# Designing a minibinder for a bacterial acyltransferase

Target acyltransferase: MFLVPPPLRHGRGLVYITNHVIARILFSRIRLWWYRRVMRFEIGQHSSILTDFKVAQMSNLTIGDHTVINNSCRFDNRFPIRLGNNVSITYGAMILTKGHDMDSPDFRTQGAPVTVDDYAWICANAIILPGVSIGKGTVVLTGSVVTRDVPPFHVVGGNPAVFVRERSRDLQYSLHFDPWVPFFG

Starting binder: DEEDFEILFEKILDVLANANTEEEVRRQFRELYQFAEEKGIDPEIAEQLLDSFYRFTIKIVEERER

Computed backbone of the complex, before any changes:
Amino acid sequence: MFLVPPPLRHGRGLVYITNHVIARILFSRIRLWWYRRVMRFEIGQHSSILTDFKVAQMSNLTIGDHTVINNSCRFDNRFPIRLGNNVSITYGAMILTKGHDMDSPDFRTQGAPVTVDDYAWICANAIILPGVSIGKGTVVLTGSVVTRDVPPFHVVGGNPAVFVRERSRDLQYSLHFDPWVPFFG
Amino acid sequence: DEEDFEILFEKILDVLANANTEEEVRRQFRELYQFAEEKGIDPEIAEQLLDSFYRFTIKIVEERER
């Protein structure tokens, strides 16, 4: 059983170490071990989390099989984030689950979980806002800001993201990280 | 092997929680390198893990001394 020293037990220290040390470690096996065992993330088989990934807390992250989170993504997982199987989160993408009520005299926080269903493709630097459900096979185009649920097999883009076209439903791929350095994988 | 990583991580985090000077950090990490070698941990994995945490820990201690 992995024992956390008393000064680190409240999780803030572990999050800091995760974002500033673990995220920079090149060997993915070390990072995945830490994410699963220390951060208590649920991560399926054949899934990868590349470098510079940042999170907001322990737990509250579920990732299916064959799902790839590319470099420099940031998940504000203060509310649950669920990714299905064969999901591609491309570099620099953000998933937010918490914010503040702009009209609150007390700057009240509010939040809601985010789900991203199987075969969804979140392109580079896209932002998913709190409470959004991304349907199966959906593509969120580069730099888009998704403010509302997206139906399955839609391609959406822009800020706020709007429907662009339908995606092919014939999706038969299985994602994996293909490193250019063998010991990274 | 997972048990070896778990023990090594526990020792590393203990250094982070308790070492207050550069001298203490250097000494304790030297002991951790020796521990990893004695346990037969893959040298490349051990080196990358310990080097990453050593650099991080030294930076933390230096910032506290400013």
């Amino acid at each position: 059983m992995f024992l956390v020293p008393p000064p680190l037990r409240h999780g803030r220290g572990l999050v800091y170490i995760t974002n500033h040390v673990i995220a920079r470690i090149l060997f993915s096996r070390i990072r995945l071990w830490w994410y699963r065992r220390v951060m208590r993330f649920e991560i399926g088989q054949h899934s990868s989390i590349l470098t510079d990934f940042k999170v907001a807390q322990m737990s509250n992250l579920t990732i299916g099989d064959h799902t790839v989170i590319n470099n420099s993504c940031r998940f504000d997982n203060r509310f649950p984030i669920r990714l299905g199987n064969n999901v591609s989160i491309t570099y620099g993408a953000m998933i937010l689950t918490k914010g503040h009520d702009m009209d609150s005299p007390d700057f009240r926080t509010q939040g809601a979980p985010v789900t991203v269903d199987d075969y969804a493709w979140i392109c580079a630097n896209a932002i998913i806002l709190p409470g959004v459900s991304i349907g199966k096979g959906t593509v969120v185009l580069t730099g888009s800001v998704v403010t509302r649920d997206v139906p399955p097999f839609h391609v959406v883009g822009g800020n706020p993201a709007v429907f662009v076209r339908e995606r092919s439903r014939d999706l038969q791929y299985s994602l994996h990280f293909d490193p250019w350095v063998p010991f990274f994988g | 092997d997972e048990e070896d990583f778990e023990i090594l991580f526990e020792k590393i985090l203990d250094v982070l929680a308790n070492a207050n000077t550069e001298e203490e950090v250097r000494r304790q990490f030297r002991e951790l390198y020796q521990f990893a070698e004695e346990k037969g941990i893959d040298p490349e994995i051990a080196e990358q893990l310990l080097d990453s945490f050593y650099r991080f820990t030294i930076k933390i201690v230096e910032e506290r001394e400013r």

Every structure described here, and every gain, loss or tie, comes from computation rather than measurement.

## 1. L13E, D14S, L16V and F56H

The variant with binder mutations L13E, D14S, L16V and F56H scores far below the starting design. In the starting model, L13 sits among target F2, P5, L8 and W34, while F56 lies against target Y16, I17 and V21. D14 and L16 only graze the target. The variant cannot be placed reliably, so its contacts are unknown. Putting charged or polar groups into two hydrophobic patches is a plausible cause, though no mutation is tested alone.

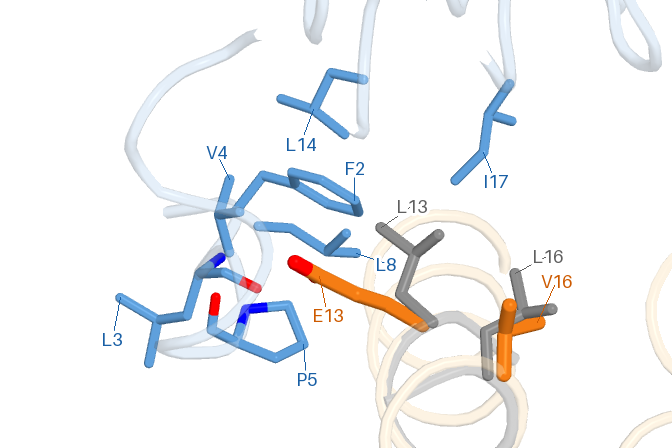
L13E and L16V, laid onto the earlier pose near target F2, P5, L8 and I17, with old side chains gray, new ones orange and target residues blue. Dashes in these pictures mark polar contacts in a single prediction; the description keeps to bonds found in a majority of the models.

## 2. E2Y, F5V, L16I and A17P

Together, E2Y, F5V, L16I and A17P are predicted to be deleterious. No dependable pose emerges. Tyrosine cannot keep the salt bridge from binder E2 to target R37, and valine offers target W33 less surface than F5 does. Proline, replacing the alanine beside target P7, may also distort the binder's first helix.

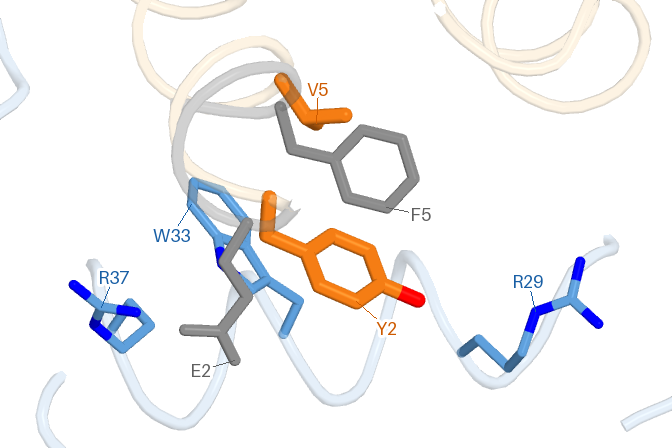
E2Y and F5V with target R29, W33 and R37.

## 3. E6L, E10Y, A17V and S52T

Combining E6L, E10Y, A17V and S52T leaves the design far behind in the prediction. In the starting binder, E6 and E10 hydrogen-bond to the target backbone at F2 and L3, respectively, and E6 pairs with target R37. Replacing both glutamates may undo this anchoring, but without a trustworthy pose the cause stays open.

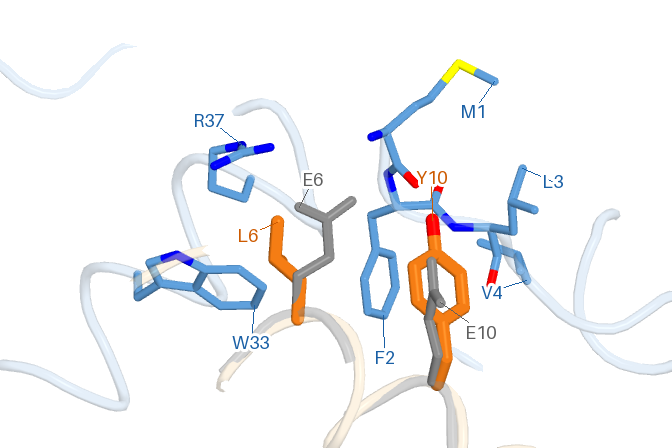
E10Y and E6L, laid onto the earlier pose near target F2, L3, W33 and R37.

## 4. A17V

On its own, A17V is predicted to be beneficial and gives a new lead. Alanine reaches only target P7, whereas valine also meets P5 and L8. The branched side chain seems to fill out this nonpolar contact, and the variant gains even though binder E2 loses its salt bridge to target R37. The previous variant's setback therefore probably involves its other mutations.

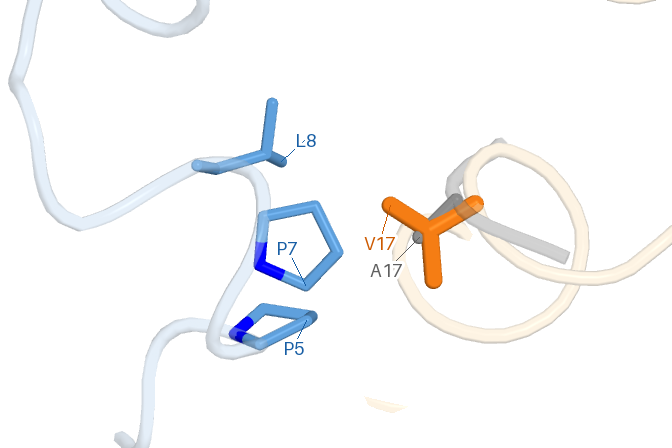
A17V with target P5, P7 and L8.

## 5. E6G and F9M

The pair E6G and F9M scores above the current lead, and both are carried forward. Glycine gives up E6's hydrogen bonds to the backbone of target M1 and F2, along with its salt bridge to R37, which binder E2 now engages again. Methionine keeps F9's contacts with target F2, W33 and W34 but lets go of I22 and I30.

These local losses do not explain the gain. Smaller or more flexible residues may let the helices settle differently, as added contacts from binder E10 to target L3 and binder I45 to target F27 suggest.

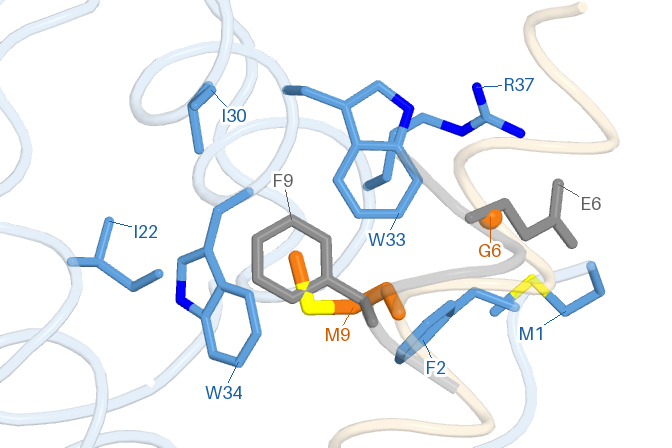
F9M and E6G with target F2, I22, I30, W33, W34 and R37.

## 6. L13I, D14N, E44V and L49F

With L13I, D14N, E44V and L49F, the design falls far below the current lead. Its placement on the target is uncertain. Binder L13 had nestled against target L8 and W34, and L49 against target I30. Both replacements remain hydrophobic, so shape may matter: isoleucine branches nearer the backbone, and phenylalanine needs more room. The accompanying mutations could also contribute.

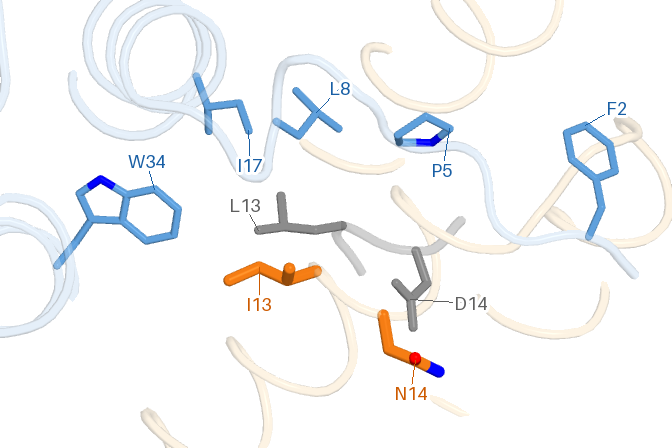
L13I and D14N with target F2, P5, L8, I17 and W34.

## 7. E2D, N18Y and I45E

The variant carrying E2D, N18Y and I45E comes out ahead in the prediction and becomes the lead. In the binder's third helix, E45 retains isoleucine's contacts with target F27 and I30 and adds a salt bridge to R29. Glutamate suits such a boundary, since its methylene groups can cover nonpolar surface while its tip meets a positive charge.

Binder D2 preserves the hydrogen bond to target W33 and the salt bridge to R37. Y18 brushes target P5, P6 and P7, where asparagine had no lasting contact. The new charge pair is an appealing explanation, but it is not isolated.

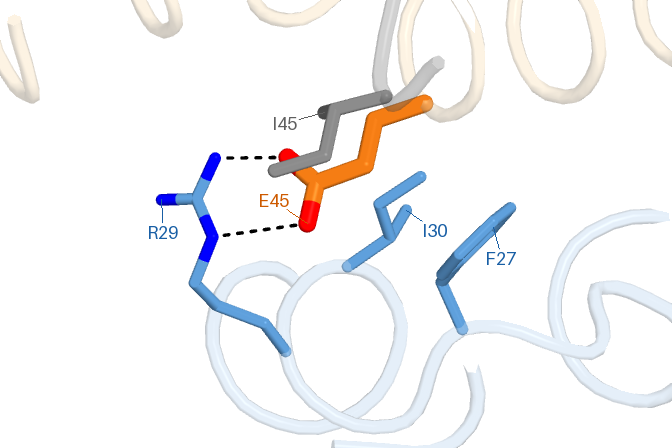
I45E with target F27, R29 and I30.

## 8. Q48N

Q48N is predicted to be neutral and is not adopted here. Glutamine lies along target I25, L26 and F27, hydrogen-bonding to the backbone of the latter two. The shorter asparagine keeps the bond to L26 and still touches F27, which appears to suffice.

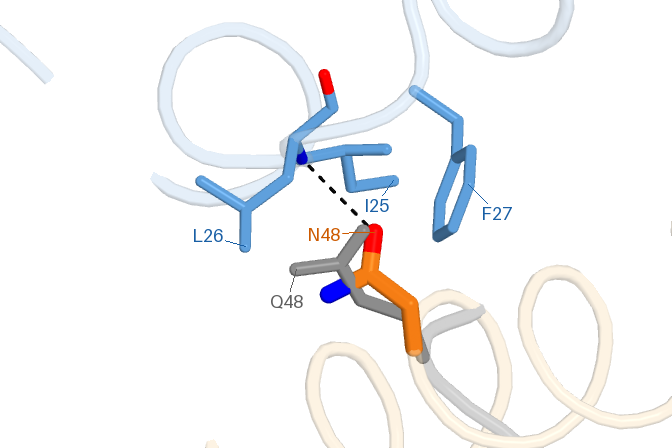
Q48N with target I25, L26 and F27.

## 9. E23A, Q34E and S52L

The set E23A, Q34E and S52L scores below the current lead. Positions 23 and 34, in the binder's second helix, stay clear of the target. Leucine at 52 touches target I25, as serine already does, while binder E44 loses contact with target F27 and binder Q48 loses its bond to that residue's backbone. The bulkier side chain may nudge the third helix, although effects within the binder remain possible.

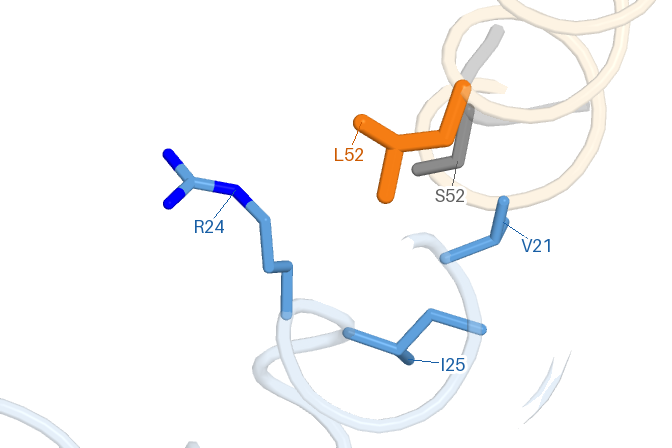
S52L with target V21, R24 and I25.

## 10. F5M, E10R, E44A and Q48N

As a group, F5M, E10R, E44A and Q48N are predicted to be helpful, and all enter the lead. Binder E10 had lain against target F2 and L3, hydrogen-bonding to the L3 backbone. Arginine bonds to the F2 backbone instead and stretches along L3, V4 and P5. Its reach may suit this extended segment, despite bringing a like charge near target R9.

Binder M5 keeps target W33 but loses I30, A44 still touches target F27, and N48 bonds to the target L26 backbone. Elsewhere, binder Y18 settles against target P7, while M9 and L13 release target F2 and V17 releases target P5. Since Q48N alone is neutral, the gain probably involves the other mutations.

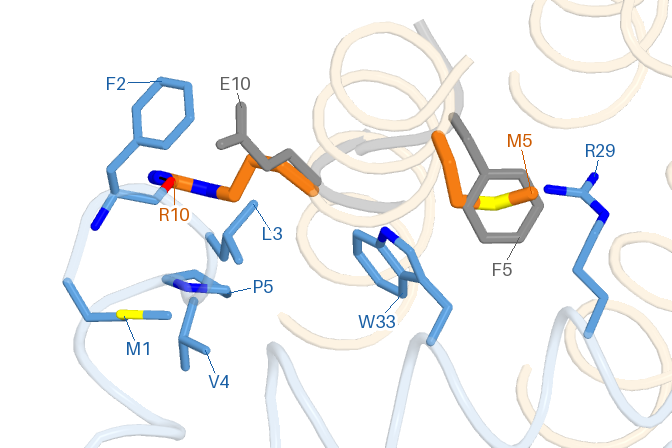
E10R and F5M with target F2, L3, V4, P5, R29 and W33.

## 11. D14W and D42N

D14W with D42N scores level with the current lead, which stands. Aspartate at 14 only skims target P5, whereas tryptophan covers L3, V4 and P5. Binder M9 and V17 gain contact with target L3 and P5, respectively, but binder R10 withdraws from V4 and P5 and moves away from target R9. The indole may largely take over surface already in use. Binder loop position 42 stays off the interface.

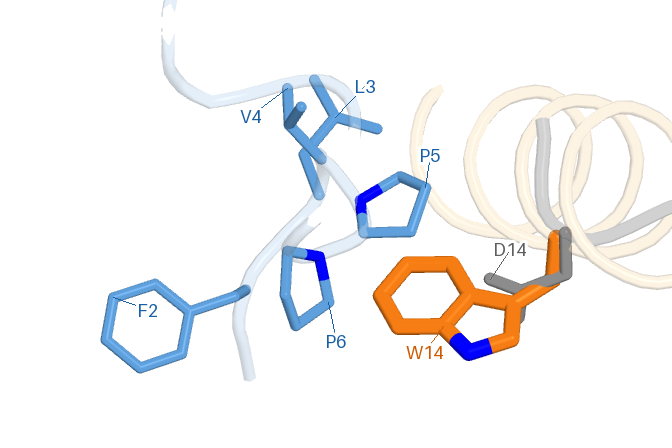
D14W with target F2, L3, V4, P5 and P6.

## 12. D14W, R55E and I60E

The combination D14W, R55E and I60E is predicted to be harmless but brings no gain, so the lead is unchanged. Tryptophan now meets target F2, V4, P5 and P6. Binder R10 again leaves V4 and P5, this time touching target M1. Positions 55 and 60 make no persistent target contact before or after, which may explain why added negative charge is tolerated.

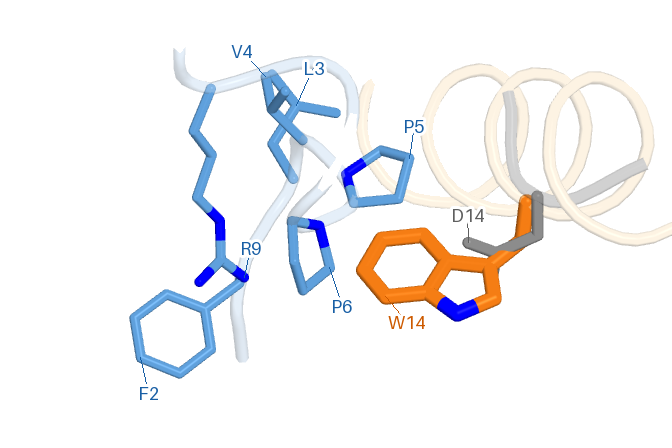
D14W with target F2, V4, P5, P6 and R9.

## 13. R30A and E38A

R30A and E38A come out even with the current lead and are not kept. Both lie in the binder's second helix, and neither the charged residues nor the alanines engage the target. Binder A44 slips away from target F27 at no evident cost.

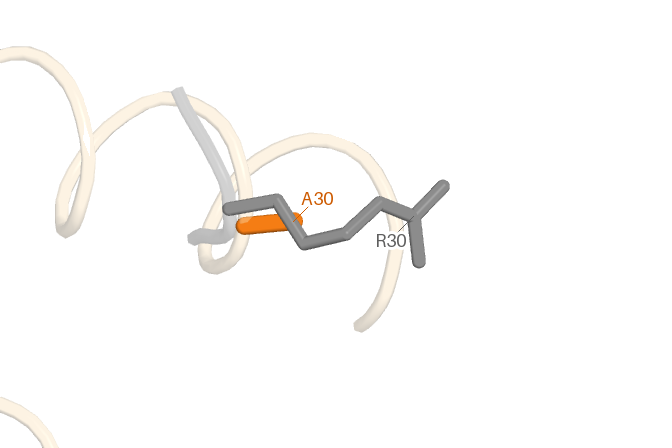
R30A, with no target residue near enough to be drawn.

## 14. D14W and E47K

Pairing D14W with E47K is predicted to be neutral, leaving the lead in place. Position 47 stays out of contact with either charge. Tryptophan spreads over target F2 through P5, and binder R10 once more surrenders V4 and P5. This recurring exchange suggests that the two binder side chains compete for the same stretch.

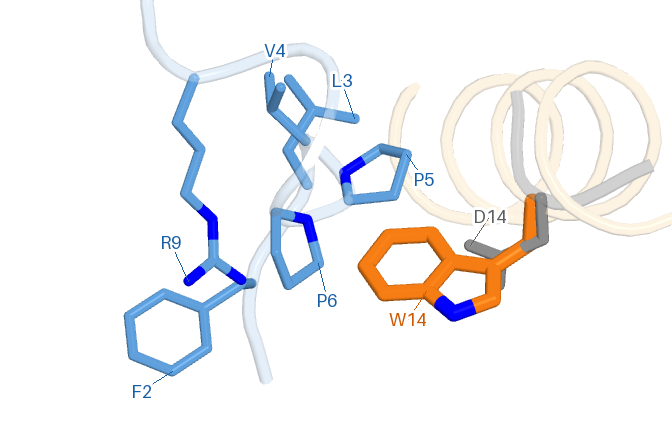
D14W with target F2, L3, V4, P5 and R9.

## 15. M5H, A44G and F53Y

The variant with M5H, A44G and F53Y ends up far behind in the prediction. It yields no credible pose. In the current lead, binder F53 rests against target I17, V21 and I22, a nonpolar patch where tyrosine's hydroxyl might find no partner. Glycine may also loosen the third helix, and histidine makes the contact with target W33 more polar. Their separate effects are unknown.

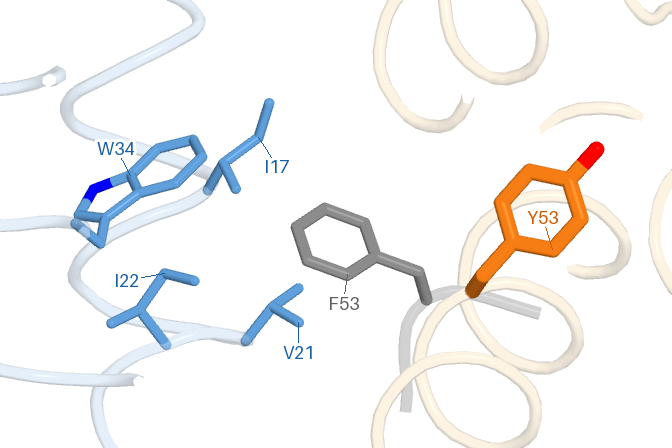
F53Y, laid onto the earlier pose near target I17, V21, I22 and W34.

## What the target wants from a binder

The best design overall is variant 10, which scores far above the start and has a confidently modelled interface. It carries E2D, F5M, E6G, F9M, E10R, A17V, N18Y, E44A, I45E and Q48N.

Final binder: DDEDMGILMRKILDVLVYANTEEEVRRQFRELYQFAEEKGIDPAEAENLLDSFYRFTIKIVEERER

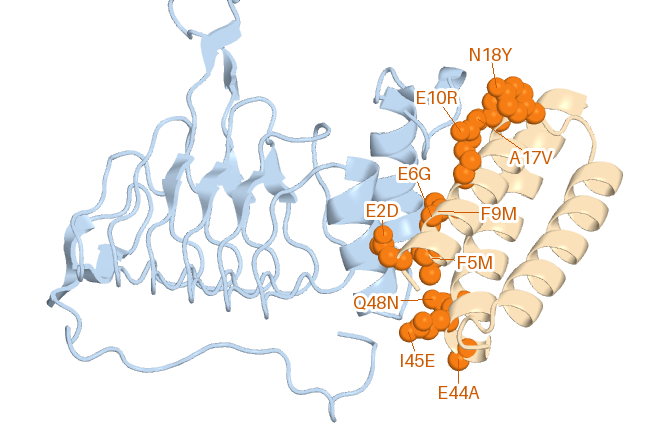
The final complex, with the target pale blue, the binder pale orange and side chains that differ from the start as orange spheres.

The predictions favor a hydrophobic face built from the binder's first and third helices. In the first, M5 meets target W33, M9 meets W33 and W34, and L13 fits among P5, L8 and W34. Valine at 17, beside target P7 and L8, is the only mutation predicted to help when tested alone, and neighboring Y18 also reaches P7. In the third helix, L49 covers target I30, while F53 and F56 share the patch around target I17 and V21.

Around this face, the favored designs use polar side chains that have partners: acids at binder positions 2 and 45 for target R37 and R29, arginine at 10 for the N-terminal backbone, and an amide at 48 for the L26 backbone. Small residues are accommodated at 6 and 44.

The predictions discourage adding polarity at binder positions 13, 53 and 56, reshaping L13 or L49, introducing proline at 17 and enlarging position 52, although each warning comes from mutations made in groups. Tryptophan at 14 brings no predicted advantage alongside R10, apparently because new contact there displaces contact the binder already makes.